Scientist: Which surface does this antibody Fv cover on the KH domain of mask-1, an ankyrin repeat and KH domain-containing protein from Caenorhabditis elegans?

The target is ESSWKLTIPAYAASRVIGKGGSNVNAVREATGAIIEINKIQESNKQAERTVLAKGTPEMVRYAMNII

The starting binder is VH: QVQLVQSGAEVKKPGSSVKVSCKASGYTFTDSNIEWVRQAPGQGLEWMGIIYLRIRTADYNQRFKGRVTITADESTSTAYMELSSLRSEDTAVYYCARRSNRTGLYIRLWGQGTLVTVSS VL: DIVMTQTPLSLSVTPGQPASISCRSSQSLLDFQGKSFLHWYLQKPGQSPQLLIYEASNRFSGVPDRFSGSGSGTDFTLKISRVEAEDVGVYYCMQTRGRPYTFGQGTKLEIK

Colleague: It covers helices bearing R28, E29 and M59, a loop at G20 and G21, and a strand around E36. Target residues go unprefixed, while H: and L: mark the binder's heavy and light chains, each numbered sequentially. All structures and binding effects are computed from a model's assessment of the interface, not measured. Each design modifies the reference, the best so far.

Scientist: What do H:N33Y, H:Y52T and L:Q33S do?

Colleague: Predicted binding is much weaker. H:N33 hydrogen-bonds to E29, and H:Y52 rests against T31, G32 and M59. The variant cannot be placed reliably, so disruption there is only an inference.

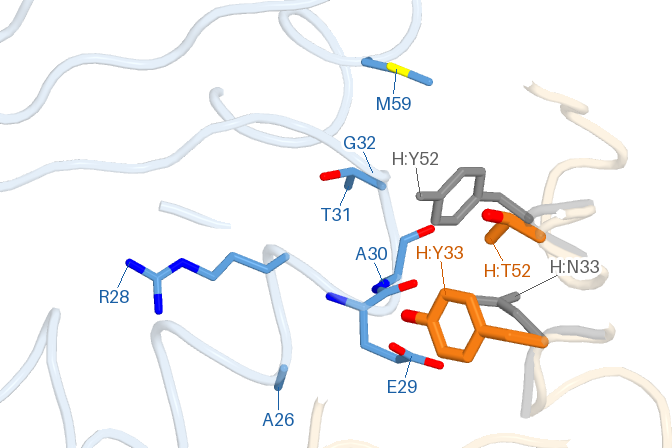
H:Y52T and H:N33Y are overlaid on the reference near E29, G32 and M59, with old side chains gray, new ones orange and target residues blue. These views use one predicted model apiece and draw its polar contacts as dashes; the text follows the consensus of the predictions, so the two can differ.

Scientist: And H:R99K, H:L105H and L:R99L?

Colleague: They give far weaker predicted binding. The new contacts are uncertain, but leucine's side chain cannot replace the hydrogen bond from L:R99 to the G32 backbone.

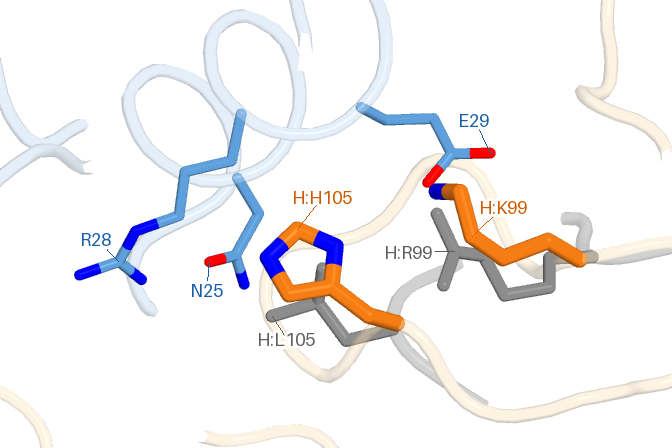
H:L105H and H:R99K are overlaid on the reference beside R28 and E29.

Scientist: What about H:Y52F, H:L105N and L:D31S?

Colleague: Binding is predicted to be much weaker. In the reference, R28 touches H:L105 and forms a salt bridge with L:D31. No dependable pose emerges, though serine lacks the charge for that bridge.

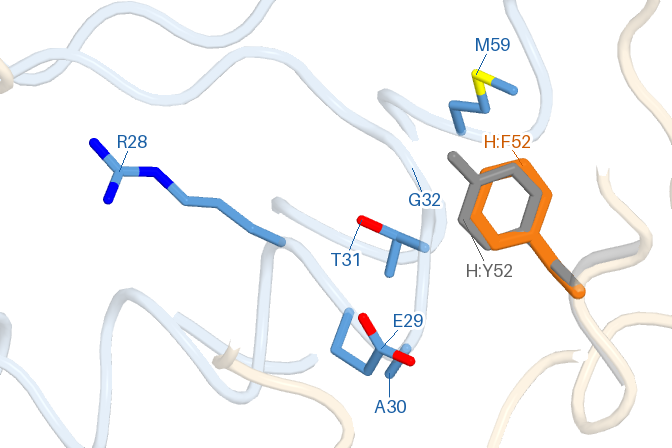
H:Y52F is superimposed on the reference near T31, G32 and M59.

Scientist: Suppose we combine H:Y52F, H:R99K and H:G104S?

Colleague: Predicted binding is stronger, making this the reference. Phenylalanine keeps the G32 and M59 contacts, lysine keeps the E29 salt bridge, and serine brushes E29, where glycine has no steady contact. Elsewhere, H:T103 engages S22 and N25, and L:Q33 hydrogen-bonds to the G21 backbone, although L:R99 loses its packing against G32. No single swap can take the credit.

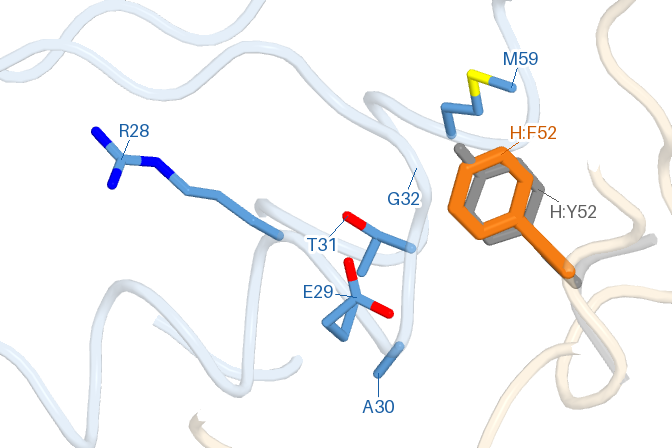
H:Y52F appears beside G32 and M59.

Scientist: From there, how do H:F52E, H:R102K and L:R97H fare?

Colleague: Much weaker binding is predicted. The geometry is unresolved, but glutamate plausibly suits nonpolar M59 poorly, and mostly neutral histidine is unlikely to preserve the salt bridge from L:R97 to E36.

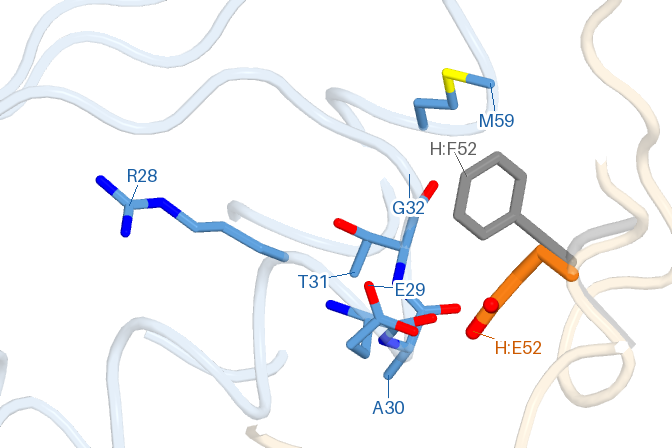
H:F52E is laid over the reference near G32 and M59.

Scientist: What follows from H:T103Y, H:L105S and L:R99N?

Colleague: Predicted binding becomes far weaker. H:L105 now lies against N25 and E29, while L:R99 reaches the G32 backbone. Smaller replacements may fall short, though there is no trustworthy pose to check.

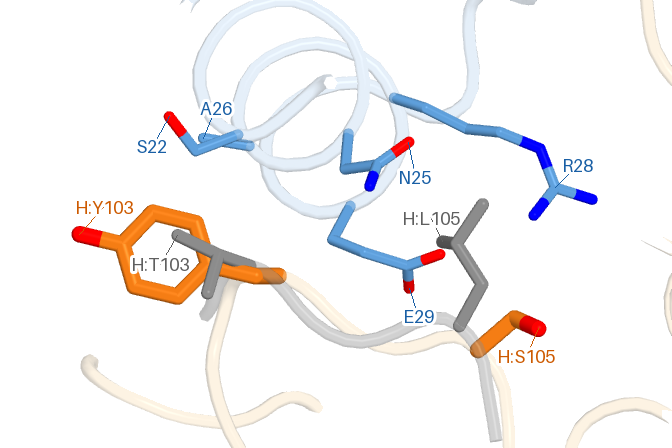
H:T103Y and H:L105S are shown with S22, N25 and E29.

Scientist: And H:F52Y, H:K99L and H:L105Y?

Colleague: This design is much weaker in predicted binding. Its placement is uncertain, but tyrosine already occupies H:52 in the starting design, so suspicion falls on losing the charge facing E29 or crowding H:105.

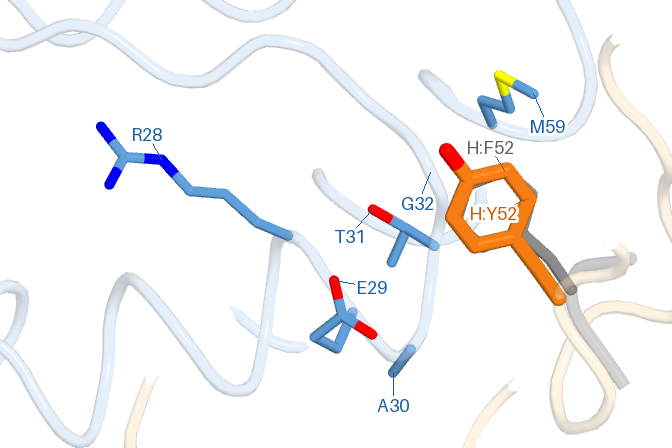
H:F52Y is overlaid on the reference by T31, G32 and M59.

Scientist: How about H:T57V, H:L105Y and L:Q33F?

Colleague: Again, predicted binding is far weaker. The reference has hydrogen bonds from H:T57 to E58 and from L:Q33 to G21. Nonpolar side chains cannot make these, and their own contacts remain unknown.

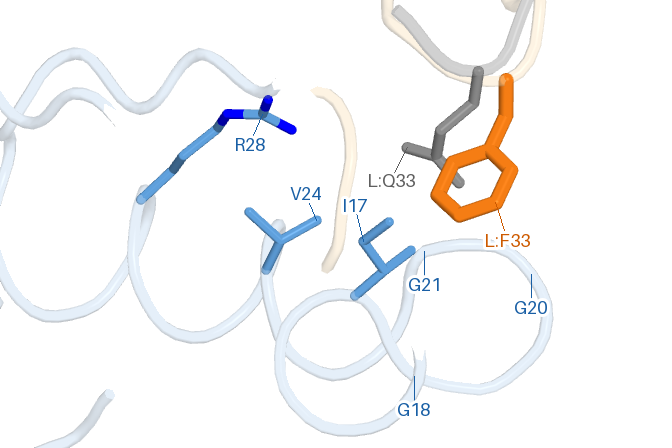
L:Q33F is drawn with I17, G20 and G21.

Scientist: What happens with H:R102Y, L:Q33G and L:R97Y?

Colleague: The prediction is much weaker binding. H:R102 only grazes the target, so removing the side chains that bond to G21 and E36 seems the likelier cause, although the model settles on no pose.

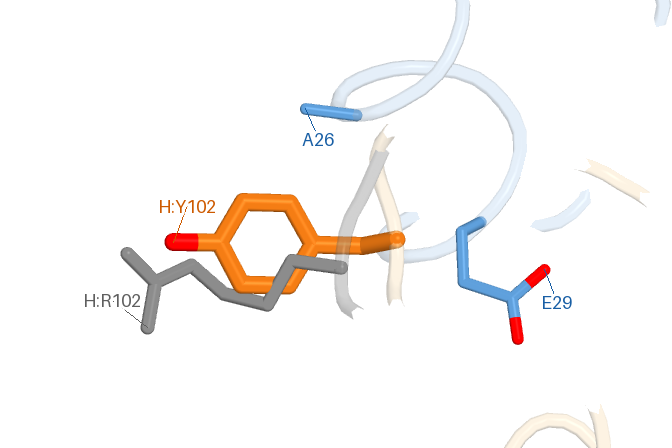
H:R102Y appears near A26 and E29.

Scientist: And H:S104R, L:R99H and L:Y101F?

Colleague: They leave predicted binding far weaker. H:S104 and L:Y101 merely skim E29. Arginine might crowd that spot, or histidine might miss the G32 backbone, but without a reliable structure the cause stays open.

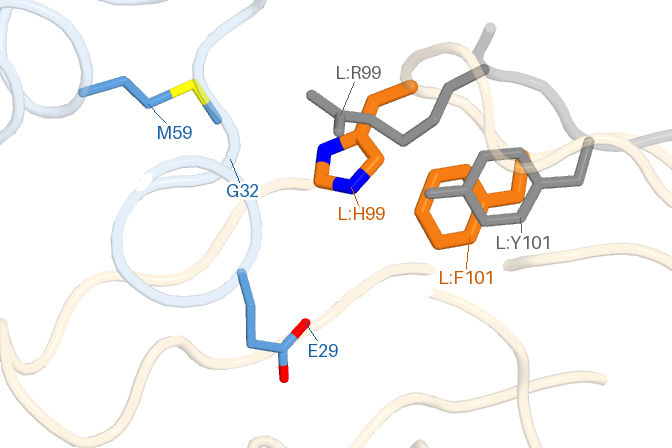
L:R99H and L:Y101F are shown with E29, G32 and M59.

Scientist: What do H:T103H, L:Q33A and L:K35N give?

Colleague: Stronger predicted binding, so all three carry into the reference. Histidine retains threonine's contacts with S22 and N25 and adds a hydrogen bond to the S22 backbone. Asparagine preserves lysine's bond to the G20 backbone, while alanine gives up the bond to G21, and L:D31 ends up near the like-charged E36. The added bond may help, but its effect is not isolated.

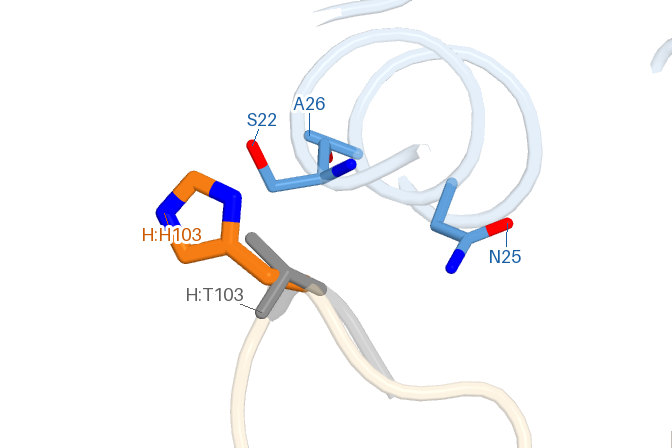
H:T103H is drawn beside S22, N25 and A26.

Scientist: How do H:I55L, L:N35R and L:R97K compare with that?

Colleague: Predicted binding is much weaker. Leucine covers E58, M59 and Y62 as isoleucine does. L:R35 gains contacts with G21 and N25 but approaches positively charged R28, and L:K97 loses the E36 salt bridge. Repulsion and lysine's shorter reach may outweigh the gains.

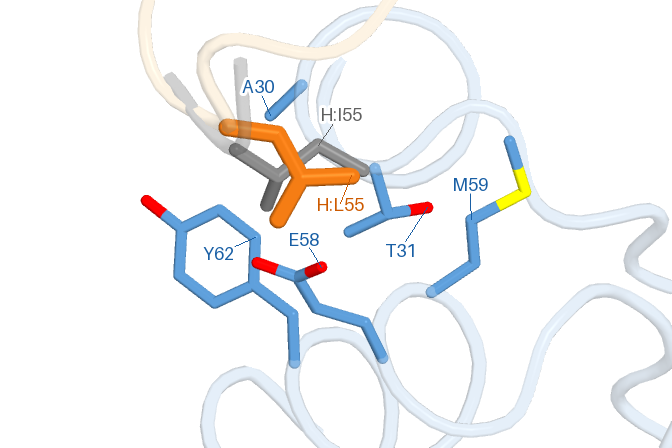
H:I55L appears with E58, M59 and Y62.

Scientist: What about H:R54K, H:T57V and H:K99R?

Colleague: Binding comes out far weaker in the prediction. H:54 stays peripheral, valine meets E58, and arginine keeps the E29 salt bridge without lysine's packing. H:H103 loses its bond to S22, yet packing grows elsewhere, so the contacts do not readily explain so large a drop.

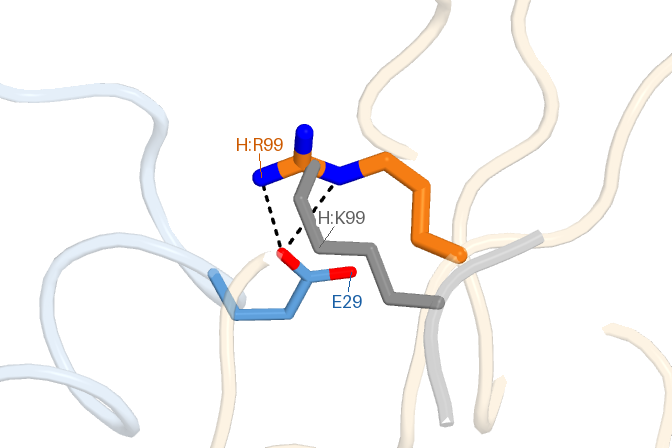
H:K99R is shown beside E29.

Scientist: And H:L105N, L:A33E and L:R97L?

Colleague: These swaps make predicted binding much weaker. They remove the leucine lying against N25 and E29 and the charge paired with E36. Either could matter, but the new arrangement is uncertain.

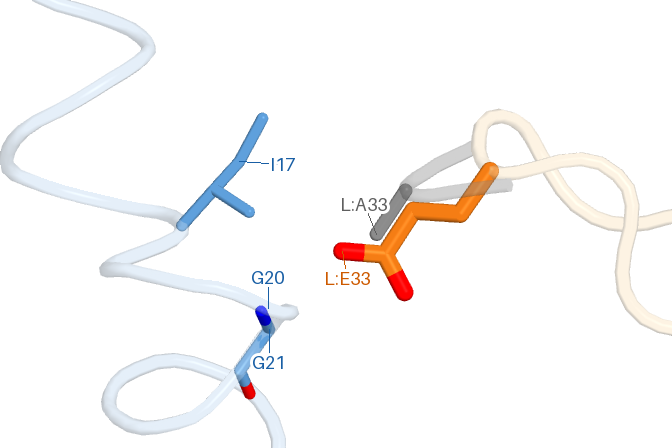
L:A33E is drawn near I17, G20 and G21.

Scientist: Where do H:F52H, H:K99H and L:F32V lead?

Colleague: To far weaker predicted binding. H:H52 loses M59, and H:H99 trades the E29 salt bridge for a hydrogen bond. L:F32 spans I17, V24, R28, E36 and I37, whereas valine reaches only I17 and I37. Gains elsewhere, including a backbone bond between H:R102 and A26, apparently cannot compensate.

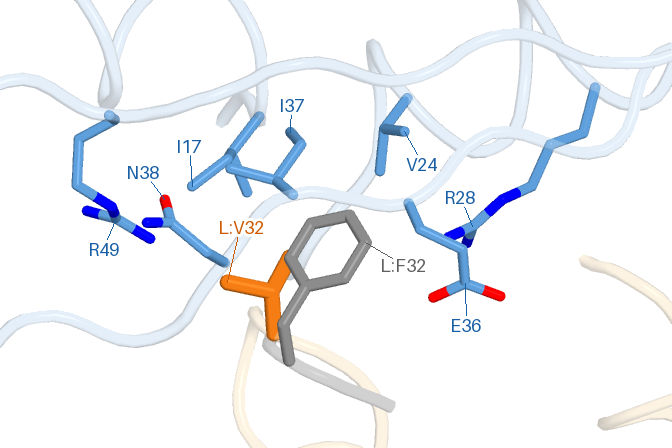
L:F32V appears among I17, V24, R28, E36 and I37.

Scientist: What comes of H:R54N, H:K99Y and L:D31W?

Colleague: Much weaker binding is expected. The reference's salt bridges to E29 and R28 both lose their charged partners, a plausible cause even without a credible pose.

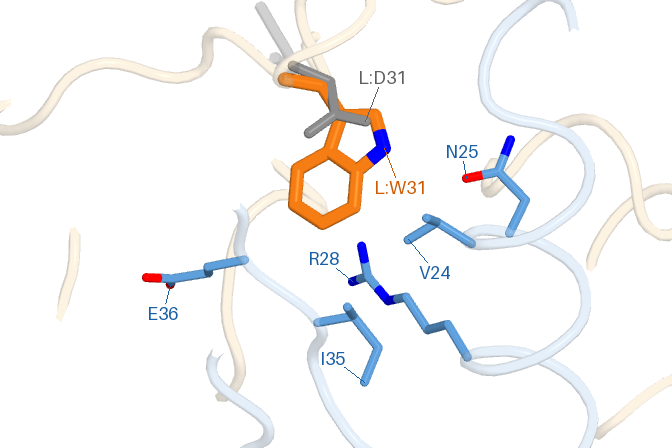
L:D31W is shown with R28 and E36.

Scientist: And H:H103D, H:S104G and L:F37Y?

Colleague: Predicted binding is far weaker. The new contacts are unresolved, but charged aspartate cannot donate histidine's hydrogen bond to the S22 backbone. H:S104 and L:F37 touch the target only lightly, though their swaps may contribute.

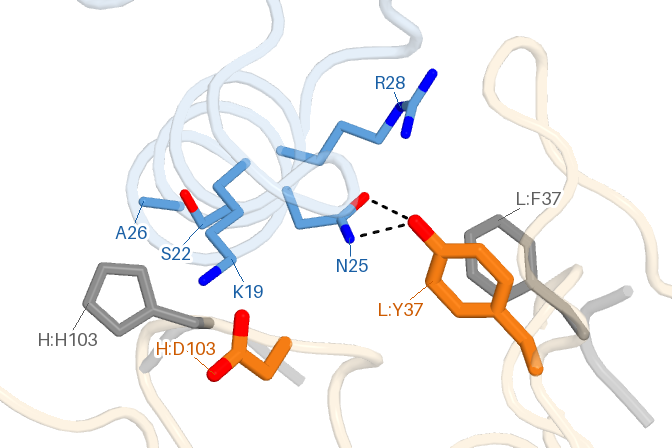
H:H103D and L:F37Y are drawn near S22, N25 and R28.

Scientist: Which design is best overall?

Colleague: The one carrying H:Y52F, H:R99K, H:T103H, H:G104S, L:Q33A and L:K35N. Its predicted binding is far stronger than the starting design's, with moderate confidence in the interface.

Its sequence is VH: QVQLVQSGAEVKKPGSSVKVSCKASGYTFTDSNIEWVRQAPGQGLEWMGIIFLRIRTADYNQRFKGRVTITADESTSTAYMELSSLRSEDTAVYYCARKSNRHSLYIRLWGQGTLVTVSS VL: DIVMTQTPLSLSVTPGQPASISCRSSQSLLDFAGNSFLHWYLQKPGQSPQLLIYEASNRFSGVPDRFSGSGSGTDFTLKISRVEAEDVGVYYCMQTRGRPYTFGQGTKLEIK

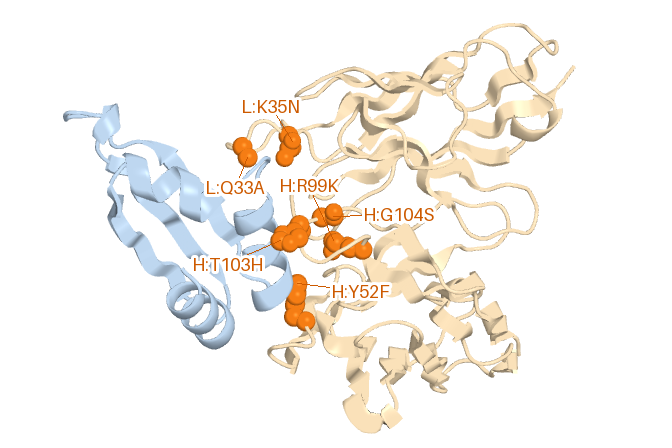
The whole complex shows the target in pale blue, the binder in pale orange and the changed side chains as orange spheres.

Scientist: So what does this target want from a binder?

Colleague: The predictions favor matched charges: H:K99 against E29, L:D31 against R28 and L:R97 against E36. They favor aromatic rings at L:32, by I17 and V24, and at H:52, by G32 and M59, with aliphatic packing from H:I55 and H:L105. Hydrogen-bond donors at H:33, H:103, L:35 and L:99 suit the backbone of E29, S22, G20 and G32, respectively.

Because the swaps come in groups, each preference is an inference. Still, the predictions argue against removing those charges, shrinking the rings, replacing H:L105 or L:R99, or assuming that lysine and arginine are interchangeable.